Q: What surface does the binder cover? The target is a DUF2508 family protein from Anaerotruncus colihominis, possibly just one domain of it, and the binder is a nanobody.

Target: MFKSRQKGKEHMNISTLECIHKLLKDKTEEINKKEREAQKLLYELQESDTADESLIKKQETIANAYEKYYIKLVRALNDFVDQDW

Starting nanobody: QVQLQESGGGLVAAGGSLRLSCAASGNIRRILATGWYRQAPGKERELVASILLSGRINYADSVKGRFTISRDNAKNTVYLAMASLKPEDTAVYYCAAADIYADSDLISLEESYKYWGQGTQVTVSS

Co-folded model of the target and the binder:
């Protein structure tokens, strides 16, 4: 996927770039899945007759943390892919 | 950068349904959130619904249960399915997108939305 943009001189190791890209992509997918799972559990707790408000608030915090982390990973992945290597 | 094109507006009888489409083109990886805004004559523009990159959805209270926002990532298109339409839903509907670096906690604020479509008229007759 990545190719050196500077002719006559190799400035970047292409296998290193491919490794980083795969790590970012794989982690982004993993965290997206964890965020969706956290949101599903939150929904189930909110629909439960027996869940208390403290438990619901803790699960909201977890889901929000995964969402924010996911967004940061997407930003990093986009920046890496859009860089002129 | 990002271009947004709305379609699907028109005239509909009260109780009817419409589906609006917002097709995104250009640098679509710059989109953190897509929102539908509406502006009725003589009123301020208001957020109707939004969908974040994560898939989290928000609705204005006035449309909950009647409107559904959805996203088709393969087509780079966000939809607003409007059901049980009322005359007070009459407005110009705008598609808007927040930049990837916008604050995800501030997506309800109009100033978070950098990219705007031209709008599509929805008219609900009695």
């Amino acid at each position: 996927m990545f190719k050196s943009r500077q002719k006559g001189k190799e400035h970047m190791n292409i296998s290193t770039l491919e490794c980083i890209h795969k790590l970012l992509k794989d982690k982004t997918e993993e965290i997206n899945k964890k965020e969706r799972e956290a949101q599903k559990l939150l929904y189930e707790l909110q629909e439960s007759d027996t869940a208390d408000e403290s438990l619901i608030k803790k699960q909201e915090t977890i889901a929000n943390a995964y969402e924010k982390y996911y967004i940061k990973l997407v930003r990093a992945l986009n920046d890496f892919v859009d860089q002129d290597w | 950068q990002v271009q947004l094109q709305e379609s699907g507006g028109g005239l509909v009888a009260a109780g009817g349904s419409l589906r609006l489409s917002c097709a995104a083109s250009g640098n679509i990886r710059r989109i953190l959130a897509t929102g539908w805004y509406r502006q009725a004559p003589g009123k301020e523009r208001e957020l109707v619904a939004s969908i974040l990159l994560s898939g989290r959805i928000n609705y204005a209270d006035s449309v909950k249960g009647r409107f559904t926002i959805s996203r088709d990532n393969a087509k780079n298109t966000v939809y607003l399915a409007m059901a049980s339409l009322k005359p007070e839903d009459t407005a110009v509907y705008y598609c808007a997108a927040a930049d990837i670096y916008a604050d995800s906690d501030l997506i309800s604020l109009e100033e978070s939305y950098k990219y705007w479509g031209q709008g599509t008229q929805v008219t609900v007759s009695s």

A: It covers a helical surface where acidic and basic side chains flank a patch of tyrosine, isoleucine and valine. All structures and binding effects here come from prediction, not from experiment. Numbering is sequential along each chain, with no antibody scheme. Each design is compared with the template, the best design so far, and every substitution is in the nanobody.

Q: Would L52I/S104A help or hurt the interaction?

A: Hurt, by prediction. In CDR2, Ile52 grazes the target's Glu67, as leucine does. In CDR3, Ser104 brushes the target's Lys68 and Ile71, while alanine reaches only Ile71. Such faint changes hardly explain the decline.

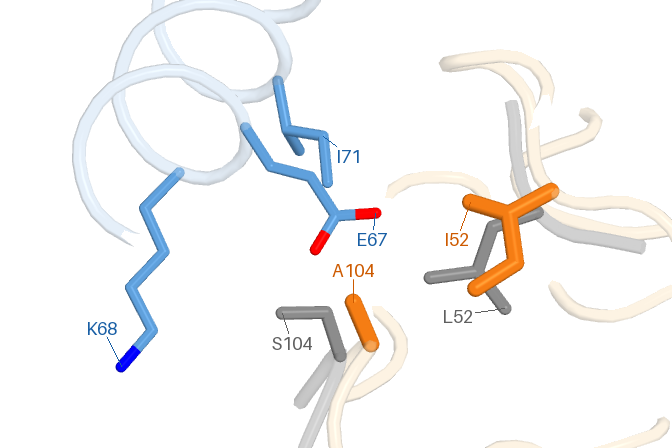
L52I/S104A near the target's Glu67, Lys68 and Ile71, with old side chains gray, new ones orange and target residues blue. These views use one predicted model apiece and draw its polar contacts as dashes; a bond that most other predictions lack is treated as absent in the text.

Q: Should I expect R56L/I100L to boost binding?

A: No, expect a decline. In CDR3, Leu100 adds side-chain contact with the target's Arg75. But CDR2 trades Arg56's salt bridge to the target's Glu67 for leucine lying against Glu35, Arg36 and Gln39. The nanobody's Ser54 and Tyr101 also lose their hydrogen bonds to Glu67 and Asp79, respectively. The lost polar pairings probably outweigh the new packing.

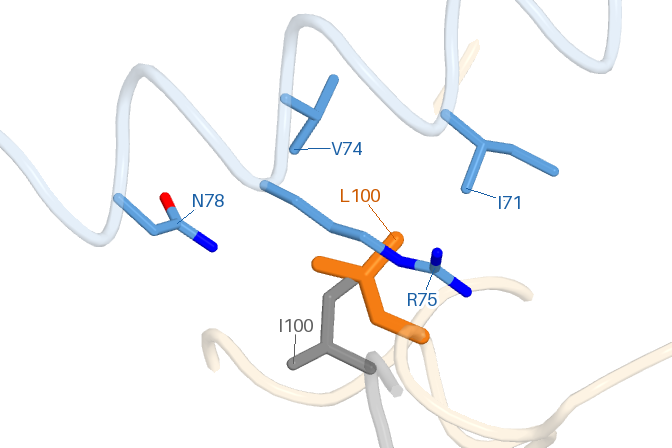
I100L beside the target's Ile71, Val74, Arg75 and Asn78.

Q: Suppose I say I100T/D105E would impair recognition. True?

A: True, predicted recognition suffers badly, and the nanobody has no reliable placement. In the template, Ile100's backbone hydrogen-bonds to the target's Arg75, and Asp105 in CDR3 forms a salt bridge with the target's Lys68. Threonine is less hydrophobic, and glutamate holds its charge farther out; either might unsettle the loop.

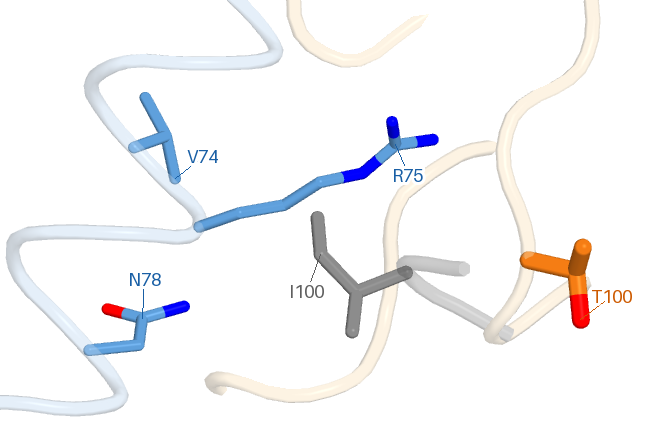
I100T overlaid on the template's pose, near the target's Val74, Arg75 and Asn78.

Q: True or false: S54E/Y101N/A102S strengthens binding.

A: False; predicted binding gets much weaker, with no dependable pose. Ser54 hydrogen-bonds to the target's Glu67, which could repel a glutamate. Tyr101 rests on the target's Arg75 and bonds to Asp79, a span asparagine probably cannot cover. Ala102 binds Arg75 through its backbone. The three effects cannot be separated.

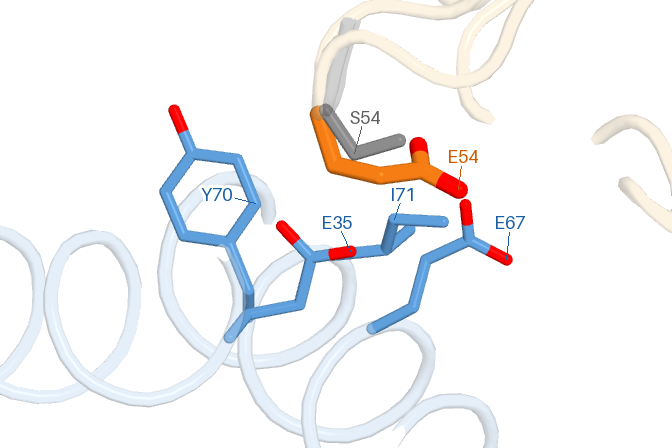
S54E overlaid on the template's pose, among the target's Glu35, Glu67, Tyr70 and Ile71.

Q: Does Y101Q/D105Q help or hurt?

A: It is predicted to hurt greatly, leaving the docking uncertain. Glutamine can hydrogen-bond, but lacks both the ring that Tyr101 lays on the target's Arg75 and the charge that Asp105 offers the target's Lys68. Polarity alone seems insufficient for at least one position.

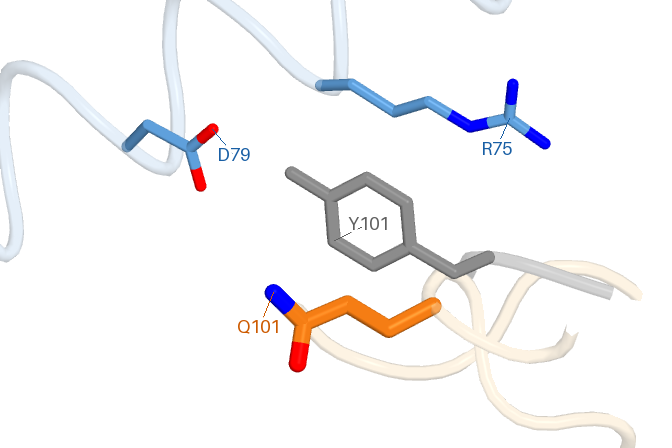
Y101Q overlaid on the template's pose, beside the target's Arg75 and Asp79.

Q: Should I expect a boost from L32F/I100F?

A: No, expect a steep decline, with no trustworthy pose. Leu32 in CDR1 sits against the target's Ile71, and Ile100 lies by the target's Arg75. Phenylalanine keeps both positions hydrophobic, but one or both rings may be too bulky.

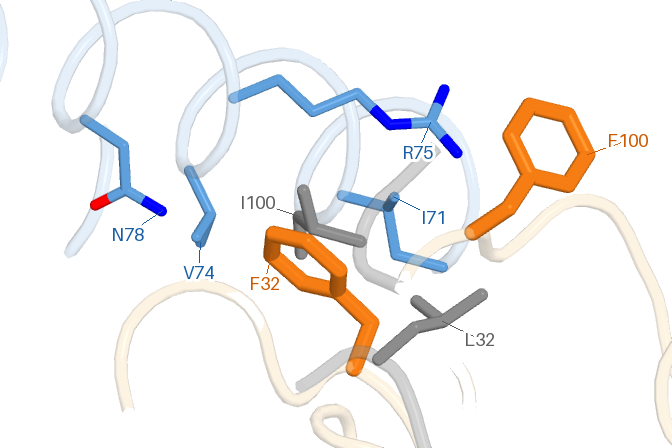
L32F/I100F overlaid on the template's pose, near the target's Ile71, Val74, Arg75 and Asn78.

Q: L52I/R56Y would impair recognition. True?

A: True, severely so in the prediction, which finds no convincing placement. Leu52 only skims the target's Glu67, whereas Arg56 forms a salt bridge with it. Tyrosine cannot supply that charge, making it the likelier cause.

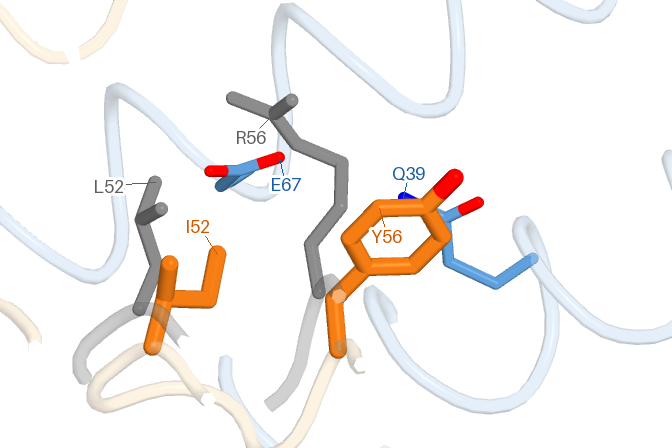
L52I/R56Y near the target's Gln39 and Glu67.

Q: True or false: R29K/R56V/A102M strengthens binding.

A: False; modelled binding is far weaker and the pose unresolved. Arg29 in CDR1 contacts the target's Asn78 and pairs with Asp82; lysine keeps the charge but changes its geometry. Val56 cannot pair with the target's Glu67, and Met102 adds bulk where the backbone meets the target's Arg75. Any could contribute.

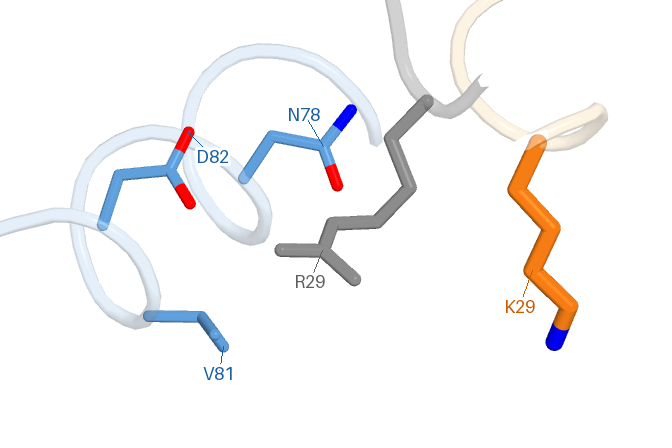
R29K beside the target's Asn78, Val81 and Asp82.

Q: Would L53V/S54T help or hurt?

A: Help, by prediction, so this design becomes the template. In CDR2, Val53 keeps leucine's contact with the target's Tyr70 but gives up Val74. Thr54 lies against the target's Glu35 and Tyr70, without serine's hydrogen bond to Glu67. The nanobody's Leu52 now nestles against Glu67 and its Ile100 against Val74. A better overall fit may offset Arg56 packing less against Glu67 and the nanobody's Asp105 nearing that like charge.

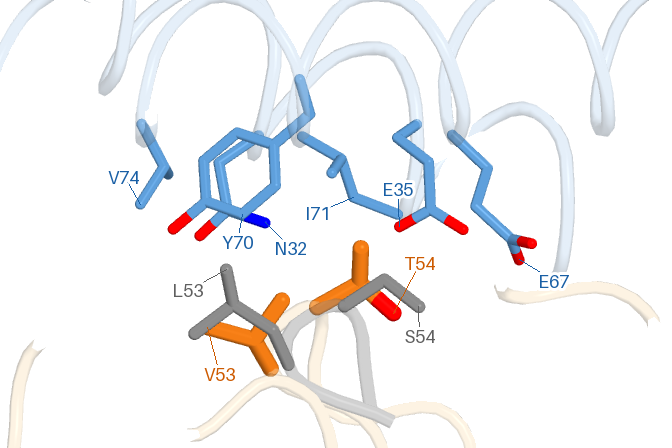
L53V/S54T among the target's Glu35, Glu67, Tyr70 and Val74.

Q: Should I expect I28T/I100L to boost binding?

A: Yes, a boost is likely, and both substitutions join the template. Position 28 in CDR1 has no lasting target contact either way. Leu100 keeps the backbone bond to the target's Arg75 and extends its side-chain contact from Val74 to Arg75 and Asn78. That plausibly explains the gain, and suggests the earlier R56L/I100L decline came from losing arginine, though neither design isolates leucine's effect.

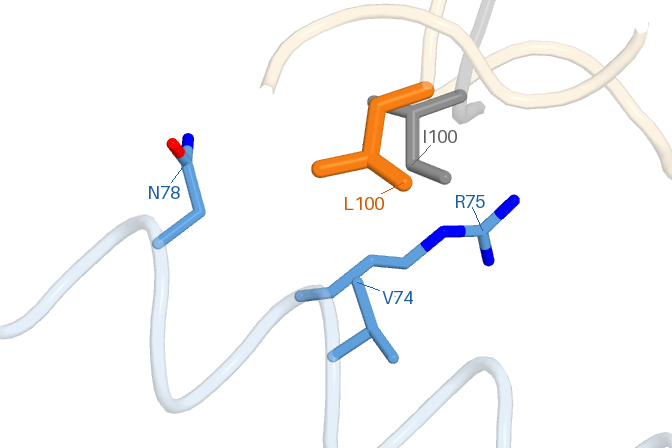
I100L against the target's Val74, Arg75 and Asn78.

Q: Is it true that L52R/S104Y would impair recognition?

A: True, predicted recognition is impaired. Arg52 replaces leucine's packing with a salt bridge to the target's Glu67, and Tyr104, unlike the lightly touching serine, bonds to Glu67 and leans on Ile71. However, the nanobody's Val53 loses the target's Tyr70, and its Thr54 loses Glu35. The larger side chains may push CDR2 out of place.

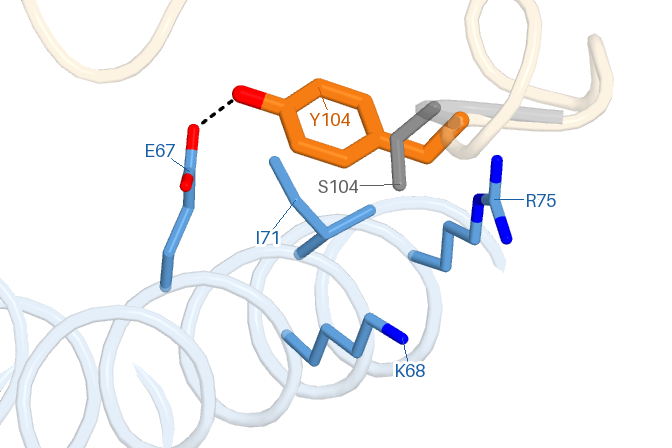
S104Y near the target's Glu67, Lys68, Ile71 and Arg75.

Q: True or false: N27K/R56Y strengthens binding.

A: False; expected binding falls sharply, with no settled pose. Asn27 in CDR1 just brushes the target's Asp82, which might suit lysine. But Tyr56 again removes the salt bridge to the target's Glu67, the more probable cause.

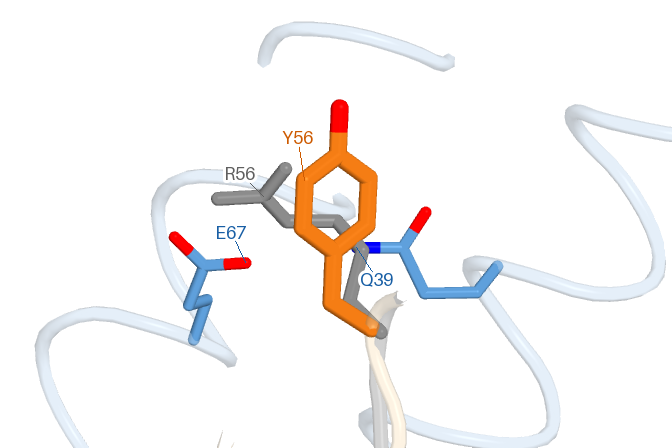
R56Y overlaid on the template's pose, near the target's Gln39 and Glu67.

Q: Would R29G/L100I help or hurt?

A: Hurt, the prediction says. Gly29 offers a backbone bond to the target's Asn78 but loses arginine's packing there and its salt bridge to Asp82, which the nanobody's Arg30 takes over. Ile100 keeps the target's Val74 and Arg75 but misses Asn78. Thinner packing around Asn78 may be the cost.

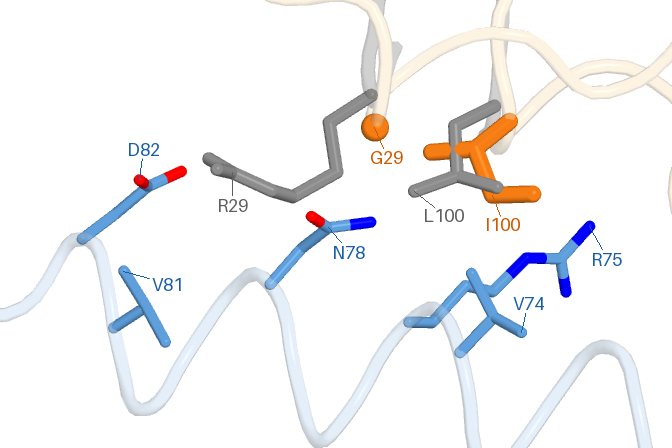
R29G/L100I near the target's Val74, Arg75, Asn78 and Asp82.

Q: Should I expect L100F/Y101I to improve binding?

A: No, expect a large drop, with no credible docking. Phenylalanine may crowd Leu100's place against the target's Val74, Arg75 and Asn78. Isoleucine lacks the ring and hydroxyl of Tyr101, which in this template rests on Arg75 and hydrogen-bonds to Asn78, Asp79 and Arg75's backbone.

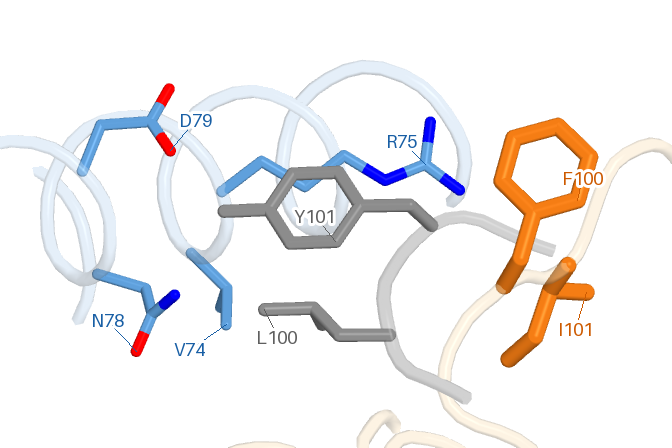
L100F/Y101I overlaid on the template's pose, beside the target's Val74, Arg75, Asn78 and Asp79.

Q: Suppose I say L52I/Y101E would impair recognition. True?

A: True, modelled recognition declines. Ile52 loses leucine's contact with the target's Glu67. Glu101 only grazes the target's Arg75, despite its opposite charge, and tyrosine's hydrogen bonds disappear. The nanobody's Leu100 also leaves the target's Asn78. New bonds from its Asp103 to the target's Lys68 and its Ser104 to Glu67 apparently fail to compensate.

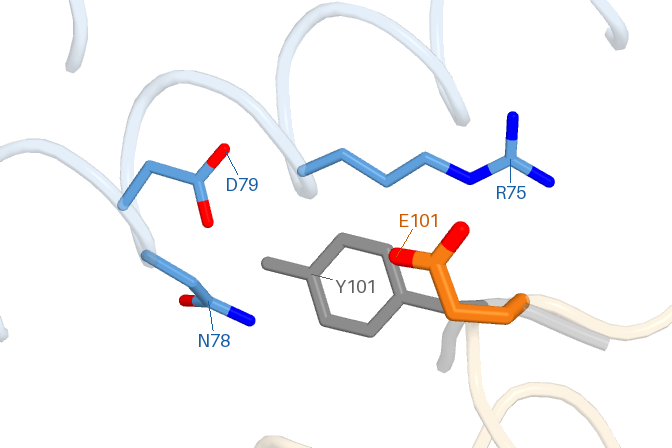
Y101E beside the target's Arg75, Asn78 and Asp79.

Q: True or false: I107L/S108G/L109T strengthens binding.

A: True, predicted binding improves, and this becomes the template. None of these CDR3 positions touches the target consistently, before or after, so contacts do not explain the gain. An effect on loop shape is only a guess.

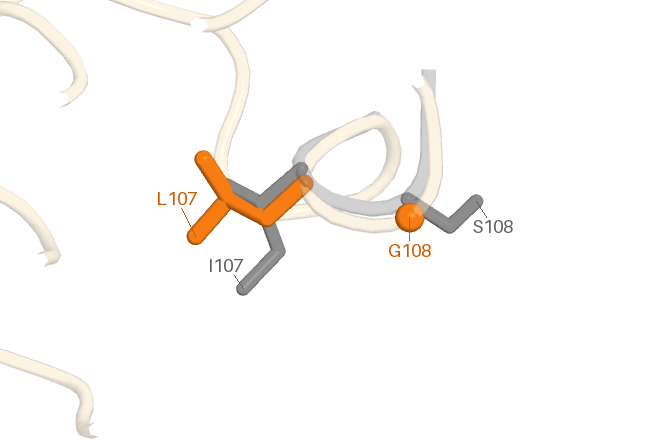
I107L/S108G, with no target residue close enough to draw.

Q: Would T54L/A102D help or hurt?

A: Hurt greatly, by prediction, leaving the placement in doubt. Thr54 fits against the target's Glu35, Glu67 and Tyr70, with a backbone bond to Asn32, and leucine may be too large there. Aspartate might seem suited to the target's Arg75, but could disturb Ala102's backbone bond to it.

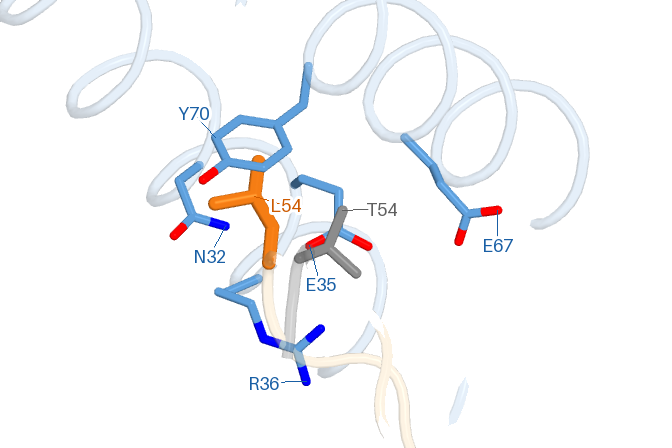
T54L overlaid on the template's pose, among the target's Asn32, Glu35, Glu67 and Tyr70.

Q: Which design is best overall?

A: The one carrying I28T/L53V/S54T/I100L/I107L/S108G/L109T. It is predicted to bind far better than the starting nanobody, with a confidently modelled interface.

Final nanobody: QVQLQESGGGLVAAGGSLRLSCAASGNTRRILATGWYRQAPGKERELVASILVTGRINYADSVKGRFTISRDNAKNTVYLAMASLKPEDTAVYYCAAADLYADSDLLGTEESYKYWGQGTQVTVSS

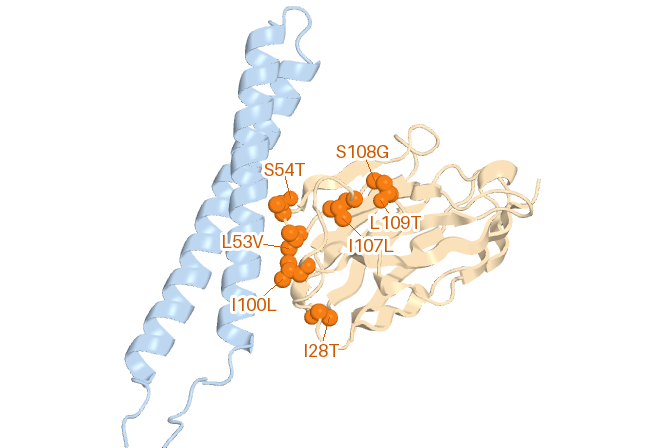
The whole final complex, with the target pale blue, the nanobody pale orange and side chains that differ from the start as orange spheres.

Q: What does this target want from a binder?

A: The predictions favor moderately sized side chains on its hydrophobic patch: the nanobody's Leu32 on Ile71, Val53 and Thr54 on Tyr70, and Leu100 across Val74, Arg75 and Asn78. The target's Arg75 also takes the ring of Tyr101, which hydrogen-bonds to Asn78 and Asp79, and backbone bonds from Leu100 and a small Ala102. Around these, they favor complementary charges: the nanobody's Arg29 with Asp82, its Asp105 with Lys68, and its Arg56 with Glu67, against which its Leu52 also rests.

They disfavor replacing Arg56 or Tyr101, putting phenylalanine at 100, enlarging 102, going beyond threonine's size at 54, and adding contacts that displace existing ones. Since the substitutions always come in groups, each preference remains an inference.